# Designing a minibinder against a tryptophan-centred groove

A tryptophan held out by a helix gives this target site its character: a broad, flat, greasy surface with acidic and hydroxyl-bearing neighbours. The target is a bacterial AraC effector-binding domain-containing protein, and the binder is an 88-residue minibinder. Both the structures and the binding effects described here are computed, and either could be wrong.

Target sequence: MQTYTVINKPTIFLIGIQCRTSNAPEEGSRDIPRLWEKFYTEDIINQIPHKCSQEIMALYCDYEGDYTQPYSCVIGCPVSSLEQIPDGMVAKVIPEGSYAVFSAIGEHPQSLIETWGKIWQTPLKRTYTGDYEVYGEKFFSDSAKEVSVFIAIE

Starting binder sequence: DEEEDRRLLLFVARGVRLYRRYRDDLPARPAAFFFFDGDEYFFDPDDLELRSPRRGRFRFRLDDDGRATLYREDDDGRYRAVATERVD

Predicted complex (target, then binder):
Amino acid sequence: MQTYTVINKPTIFLIGIQCRTSNAPEEGSRDIPRLWEKFYTEDIINQIPHKCSQEIMALYCDYEGDYTQPYSCVIGCPVSSLEQIPDGMVAKVIPEGSYAVFSAIGEHPQSLIETWGKIWQTPLKRTYTGDYEVYGEKFFSDSAKEVSVFIAIE
Amino acid sequence: DEEEDRRLLLFVARGVRLYRRYRDDLPARPAAFFFFDGDEYFFDPDDLELRSPRRGRFRFRLDDDGRATLYREDDDGRYRAVATERVD
Repeated sequence: MQTYTVINKPTIFLIGIQCRTSNAPEEGSRDIPRLWEKFYTEDIINQIPHKCSQEIMALYCDYEGDYTQPYSCVIGCPVSSLEQIPDGMVAKVIPEGSYAVFSAIGEHPQSLIETWGKIWQTPLKRTYTGDYEVYGEKFFSDSAKEVSVFIAIE
Repeated sequence: DEEEDRRLLLFVARGVRLYRRYRDDLPARPAAFFFFDGDEYFFDPDDLELRSPRRGRFRFRLDDDGRATLYREDDDGRYRAVATERVD
């Protein structure tokens, strides 16, 4: 019984580190944690210029079709300018549009696993133009672990 | 210590069981990192490998009979069991 809210979001500029992966066994389950490990151990967050916030975003984009096909994962921060892109990083433009927003609330990562499982089972008119997780103050708070998941829809 | 490793094992076991439930229906990838007792862990739930910047590498095993074992890589590159529990 997962509910979601539909909202309209303005364009978001994102700078971060990227990998190309898929949901096939032993691909995303290896590639994505290694991208997160790099983000943390190389102190990437402090290398991103012009951050709009301290929020961390995990973007799934550049799909070759739908979630069953290869895509890019980008971990980074929303920024106000794309004029300076550090070596080894990429810039992405998350389109303005309608998003279904799911809230993963509870013990992490269990709540996020459940949320993604429900998203994949929910009949949404997904556009695959950029889907993302937001890790902000609600995630880092000891009292309310929340990750917001934004799914691009028609 | 042994108590901390036992708590980590039980935490990972819950995540693995949940991941496998959804993976069989649809692939799930959101278990990529977590915090536990003030440490960061990066987790590959298919290969059952954990990496922590401070604590090094772990491997996890969940047997068909519900027995889970957490292994930690030592300085020689060998994995040694640091916790085992029944989790079914």

That tryptophan is the target's W36. In the starting model, binder residues F33 and F42 both lay against it, with F33 also reaching the target's Y135 and F139. Elsewhere, the binder's first helix placed R14 in a salt bridge with the target's E107, a loop ran past the target's W120, and binder residue D46 hydrogen-bonded near the target's E26 and S29. This starting design was the first current lead.

## 1. L26F + P27V + P45H

These three mutations fell in binder loops. L26 lay against the target's W120 and Q121, P27 against N23 and W120, and P45 against S29. The candidate scored far below the current lead, which stayed in place. F26 and H45 made only slight contact with W120 and S29, while V27 kept W120 but lost N23. The likely problem was thinner packing across the loops, which a new salt bridge from binder D44 to the target's R34 did not offset.

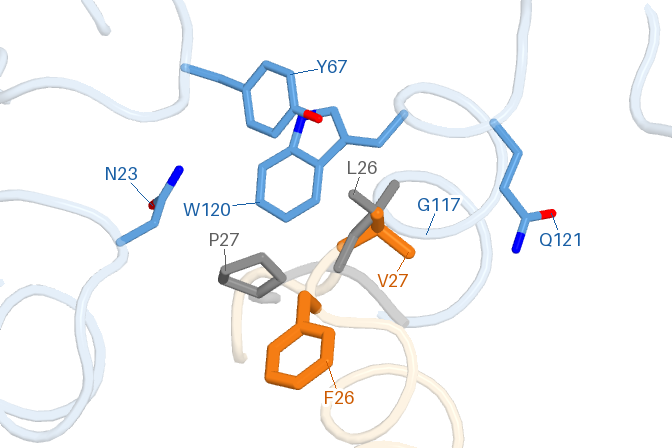
L26F and P27V near target residues N23, Y67, G117, W120 and Q121, with old side chains gray, new ones orange and the target blue. In every panel, a dashed line is a polar contact in that particular model; the description keeps to bonds found in a majority of the models.

## 2. F43Y + E49K

Both positions sat on binder strands at the edge of the interface. F43 lightly touched the target's S29 and P33, and E49 lightly touched R34. With both changed, the design was predicted to bind far more weakly, so neither mutation was kept. Y43 held the same slight contacts, but K49 had no lasting one. A lysine facing the positively charged R34 probably met repulsion where glutamate had offered attraction.

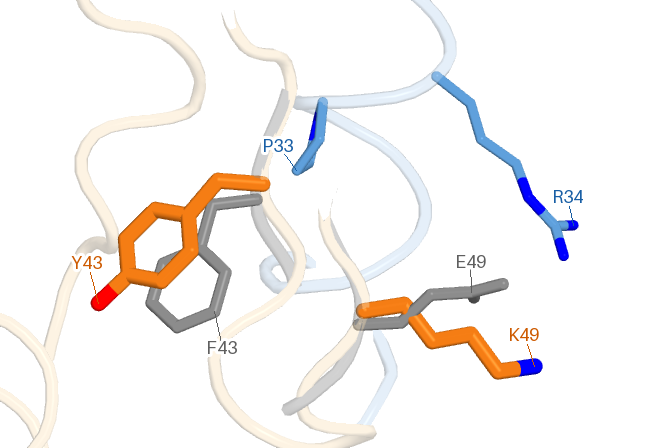
F43Y and E49K beside target residues P33 and R34.

## 3. F33W + F34M

Here two neighbours on the binder's first strand changed. F33 lay against the target's W36, Y135 and F139 while its backbone hydrogen-bonded to H108; F34 covered P109. This candidate was a far poorer predicted binder, and the current lead was unchanged. The model did not settle on a trustworthy placement for either new residue, so contacts cannot explain the drop. Tryptophan may simply have been too large for F33's place.

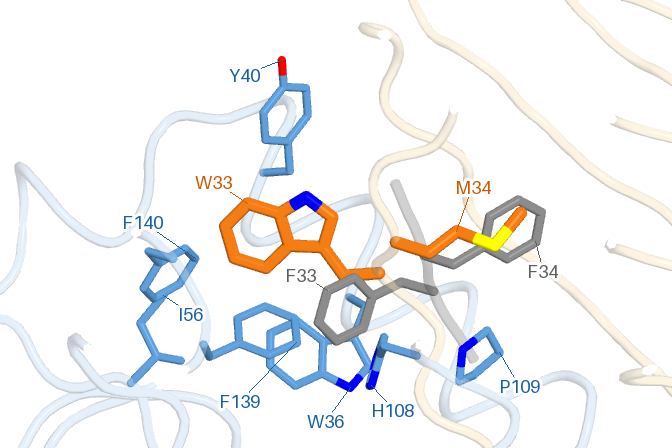
F33W and F34M with target residues W36, Y40, I56, H108, P109, F139 and F140.

## 4. R29E + F33T

R29, in a binder loop, lay against the target's Y60 and hydrogen-bonded to Y71. F33 was again the aromatic residue against W36, Y135 and F139. Together, the mutations were predicted to diminish binding severely, and the lead stood. Once more the modelled placement was unreliable, leaving no contacts to interpret. Threonine is small and partly polar, so it would be expected to cover those target aromatics poorly.

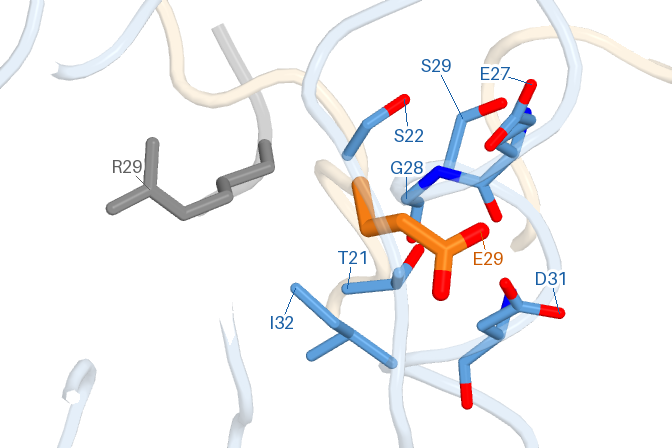
R29E laid onto the earlier design's pose, near target residues T21, S22, E27, G28, S29, D31 and I32.

## 5. Y22M + F35L

Y22, on the binder helix, lay against the target's E114 and G117; F35, on the first strand, covered F139 and F140. The pair scored far below the current lead and was dropped. M22 moved to I113. L35 gained a backbone-to-backbone hydrogen bond with H108 and touched H108, F139 and K145, but lost F140. Nearby, F33 gave up Y135. Losing two aromatic side chains probably cost more than the new contacts returned.

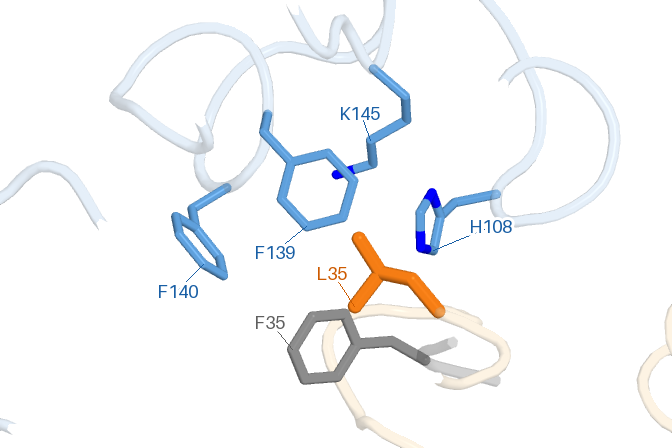
F35L with target residues H108, F139, F140 and K145.

## 6. P30A + E40M

P30 was a loop residue only grazing the target's I113, and E40 sat on the second strand against Y40. This candidate was a better predicted binder and became the current lead, carrying both mutations forward. A30 settled against L112, I113 and W116, while M40 still covered the target's Y40. Alanine's small size may have let the loop sit closer, though the two mutations were not separated.

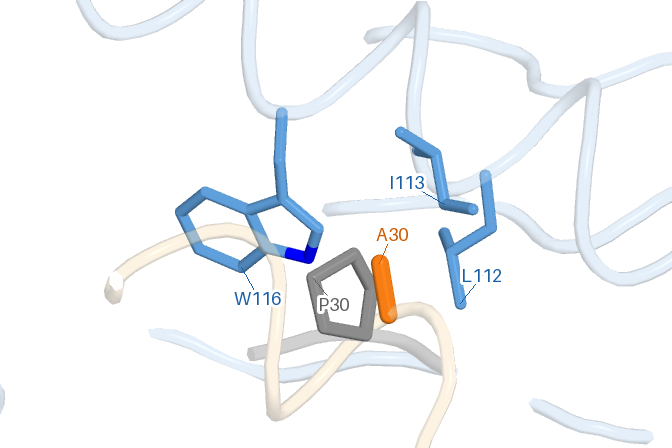
P30A with target residues L112, I113 and W116.

## 7. L26V + Y79F

In the new lead, binder L26 rested on the target's W116. Y79, on a distant strand, had no lasting target contact. The candidate scored level with the lead, which was retained. V26 kept W116 and added I113, while F79 remained clear of the target. A modest trim of one nonpolar side chain to another plausibly changed little.

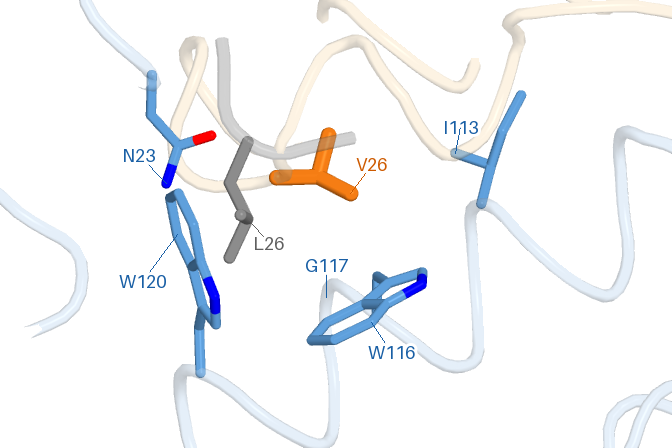
L26V with target residues N23, I113, W116, G117 and W120.

## 8. D25V + L26A + D44N

D25 made no steady target contact, L26 lay against W116, and D44 packed against S29 and hydrogen-bonded to it. The triple change was predicted to boost binding, and all three mutations passed into a new current lead. V25 now met W120 and Q121, A26 still touched W116, and N44 added a hydrogen bond to S29's backbone. Replacing a charge with a nonpolar side chain beside a tryptophan is a likely contributor, but no single mutation can claim the gain.

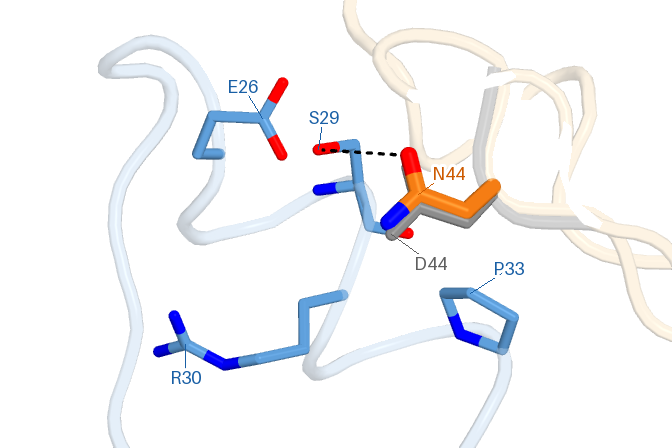
D44N with target residues E26, S29, R30 and P33.

## 9. Y22E + N44Q

Y22 lay against the target's I113 and E114, and N44 made its hydrogen bonds to S29. With both replaced, the candidate was a poorer predicted binder, and the lead held. E22 kept I113 only. Q44 left S29 for R30, P33 and a hydrogen bond to R34, while binder D47 formed a salt bridge with R30. Despite those gains, placing an acid where tyrosine had touched the acidic E114 was probably unfavourable.

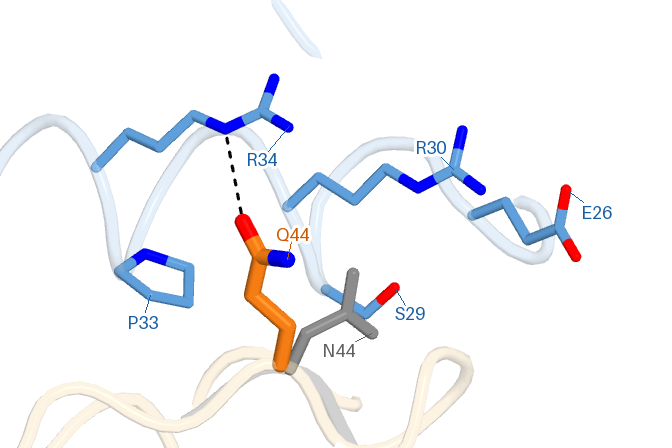
N44Q with target residues E26, S29, R30, P33 and R34.

## 10. D46S + P53N

D46 hydrogen-bonded to the backbone of the target's E26 and to S29, even with E26's like charge close by. P53, in another loop, covered Y40 and T41. Binding was predicted to weaken greatly, so the lead did not change. S46 kept the hydrogen bond to S29 but lost the one to E26's backbone, and N53 only brushed T41. Serine's shorter side chain may not have been able to serve both partners.

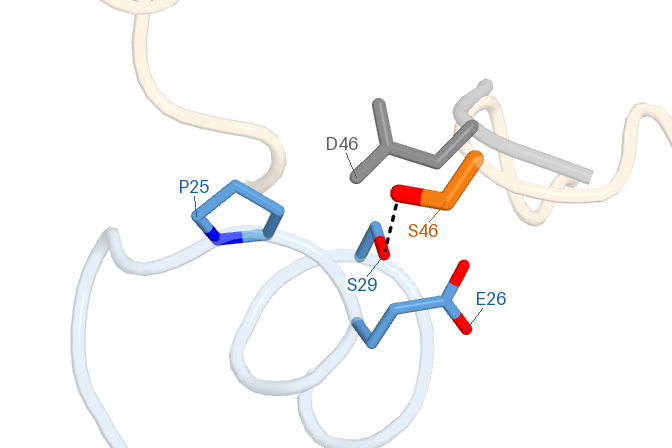
D46S with target residues P25, E26 and S29.

## 11. G15I + R29H

G15, on the binder helix, had slight contact with the target's Q110 and I113. R29 lay against I32, Y60, Y71 and W116, with a hydrogen bond to Y71. This candidate scored above the lead and replaced it, keeping both mutations. I15 reached P109, while H29 kept I32, Y60 and W116 and switched its hydrogen bond to Y60. Isoleucine's added nonpolar surface probably helped, though the histidine may have contributed too.

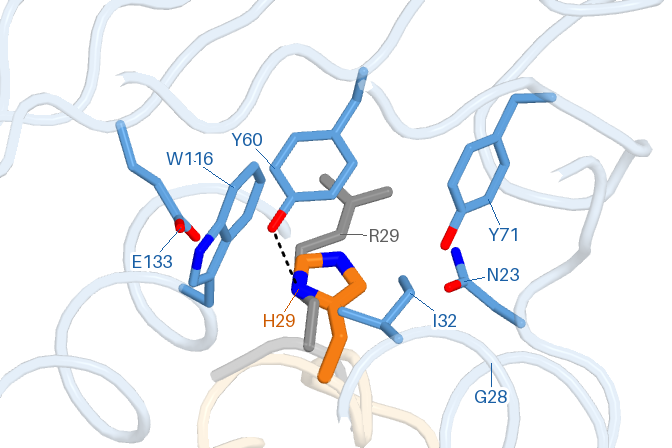
R29H with target residues N23, G28, I32, Y60, Y71, W116 and E133.

## 12. L18I + P27W + P53K

L18 on the helix lay against the target's Q110, I113 and E114; P27 covered W116 and W120; P53 covered Y40. The combination was predicted to diminish binding, leaving the lead in place. I18 lost E114, W27 lost W116, and K53 made only passing contact with Y40. Less packing at all three positions is a plausible reason, even though binder V25 regained W120.

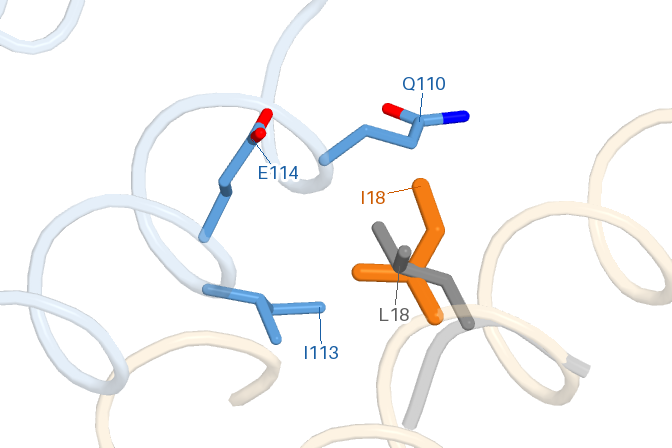
L18I with target residues Q110, I113 and E114.

## 13. A32E + P53A

A32 was a small loop residue against the target's I32 and P33, and P53 again covered Y40. The design fell far below the lead in predicted binding and was set aside. E32 actually gained W36 and a hydrogen bond to Y135, but it also came close to E133; A53 lost Y40. Repulsion between the two glutamates probably outweighed the extra contacts.

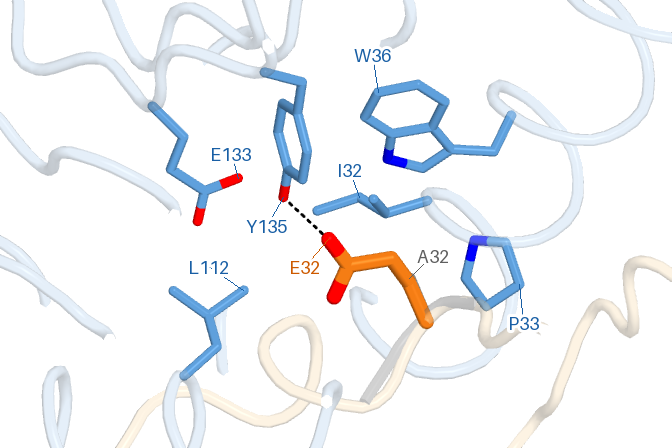
A32E with target residues I32, P33, W36, L112, E133 and Y135.

## 14. V25I + R51Y

V25 lightly touched the target's W116, G117, W120 and Q121. R51, on the third strand, formed a salt bridge with E37 and covered E37 and R34, despite sharing R34's positive charge. Predicted binding was essentially unchanged, and the lead remained. I25 kept the same light contacts, and Y51 stayed on E37 without the salt bridge. Moving away from a like charge may have balanced that loss.

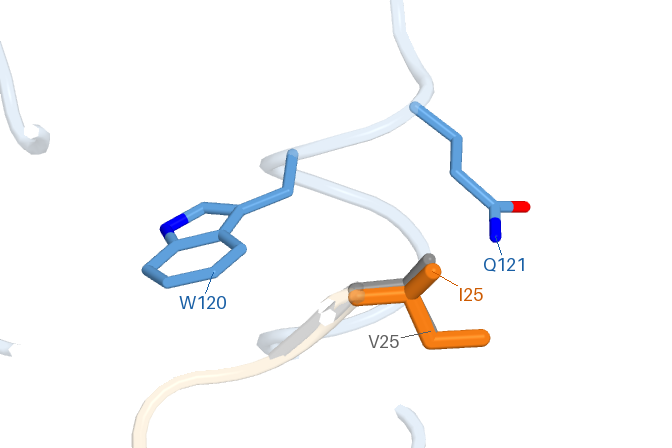
V25I with target residues W120 and Q121.

## 15. P27I + F35Y + R51W

P27 covered W116 and W120, F35 covered F139 and F140, and R51 held its salt bridge with E37. No meaningful difference from the lead was predicted, so none of the three was adopted. I27 kept W116, Y35 kept F139, and W51 lay against P33, R34 and E37 with a hydrogen bond to E37. Tryptophan's broad surface may have made up for the missing salt bridge.

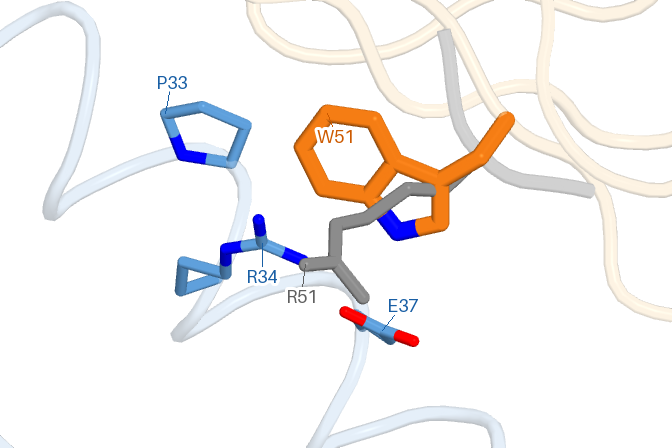
R51W with target residues P33, R34 and E37.

## 16. F35R + F42L

F35 sat on the target's F139 and F140, while F42, on the second strand, covered W36, E37 and Y40. The candidate was a poorer predicted binder, and the lead stayed. R35 had no steady target contact, and L42 lost Y40. A charged side chain is a poor match for a pair of phenylalanines, which may explain part of the drop.

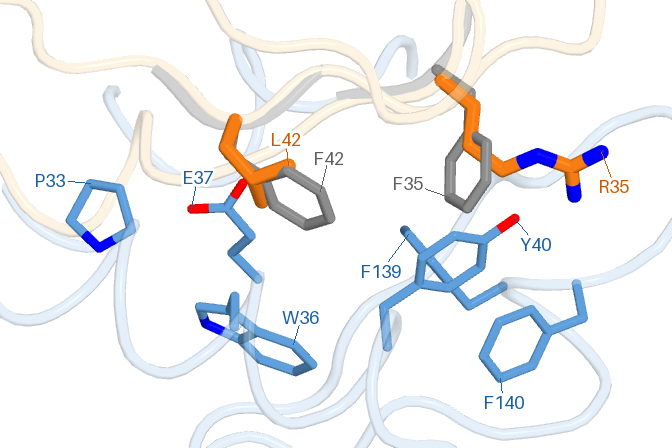
F42L and F35R with target residues P33, W36, E37, Y40, F139 and F140.

## 17. I15Q + A30L

I15 lay against P109, and A30 sat among L112, I113 and W116. Predicted binding fell below the lead's, so both original residues were retained. Q15 still touched P109, but L30 lost L112, and neighbouring A26 and A31 lost W116 and I113. The bulkier leucine may have pushed the loop away.

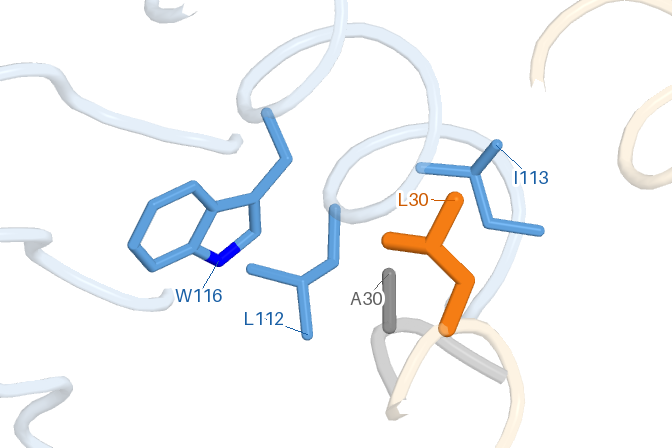
A30L with target residues L112, I113 and W116.

## 18. F42L + R51Q

F42 covered W36, E37 and Y40, and R51 bridged to E37. This candidate also scored below the lead, which was not replaced. L42 gained P33 but lost Y40; Q51 kept a hydrogen bond to E37 without the salt bridge. Losing both an aromatic ring and a charge pair is a reasonable explanation.

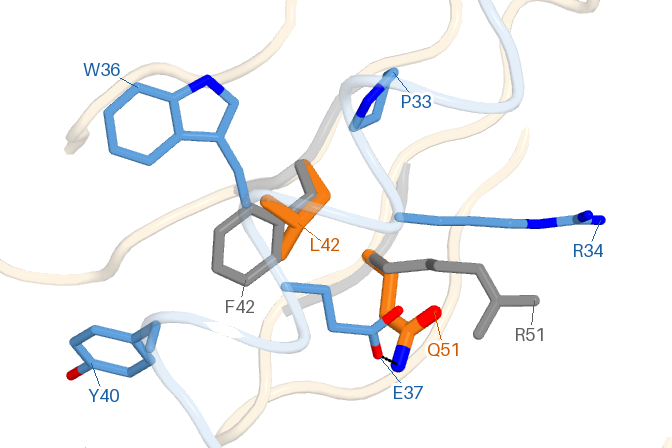
F42L and R51Q with target residues P33, R34, W36, E37 and Y40.

The best design overall was the one from trial 11, which carried G15I, D25V, L26A, R29H, P30A, E40M and D44N and scored far above the start.

Final binder sequence: DEEEDRRLLLFVARIVRLYRRYRDVAPAHAAAFFFFDGDMYFFNPDDLELRSPRRGRFRFRLDDDGRATLYREDDDGRYRAVATERVD

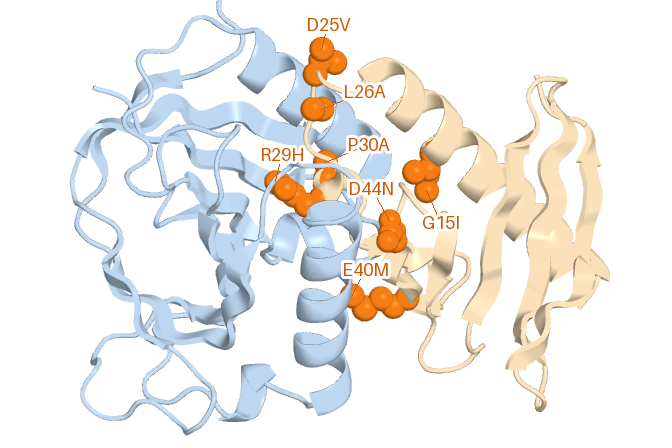
The whole final complex, with the target pale blue, the binder pale orange and the side chains that differ from the start as orange spheres.

## What this target wants from a binder

The predictions favor an aromatic core on the first two binder strands. F33 and F42 cover the target's W36, and F35 covers F139 and F140. Neither tryptophan nor threonine did well at 33, and leucine at 42 was in two weaker candidates. At 35, tyrosine was tolerated, while leucine and arginine appeared in losing combinations.

The loop over W116 favors small, mostly nonpolar residues. Alanine suits 26 and 30, and leucine at 30 came with a loss. Histidine at 29 and a nonpolar residue at 25 also belong to the best design. A32 should probably stay small and uncharged, given the nearby E133.

On the helix, the predictions favor isoleucine at 15, leucine at 18 and tyrosine at 22. R14 pairs with E107, but was never varied. Near S29, asparagine at 44 and aspartate at 46 look best for hydrogen bonding.

Charge needs care: E49 suits R34, and lysine there fared badly. R51 pairs with E37, yet tyrosine or tryptophan matched it in combination. P53 is worth keeping, since all three replacements appeared in weaker candidates. Most of these mutations were tested together, so each lesson about a single position remains tentative.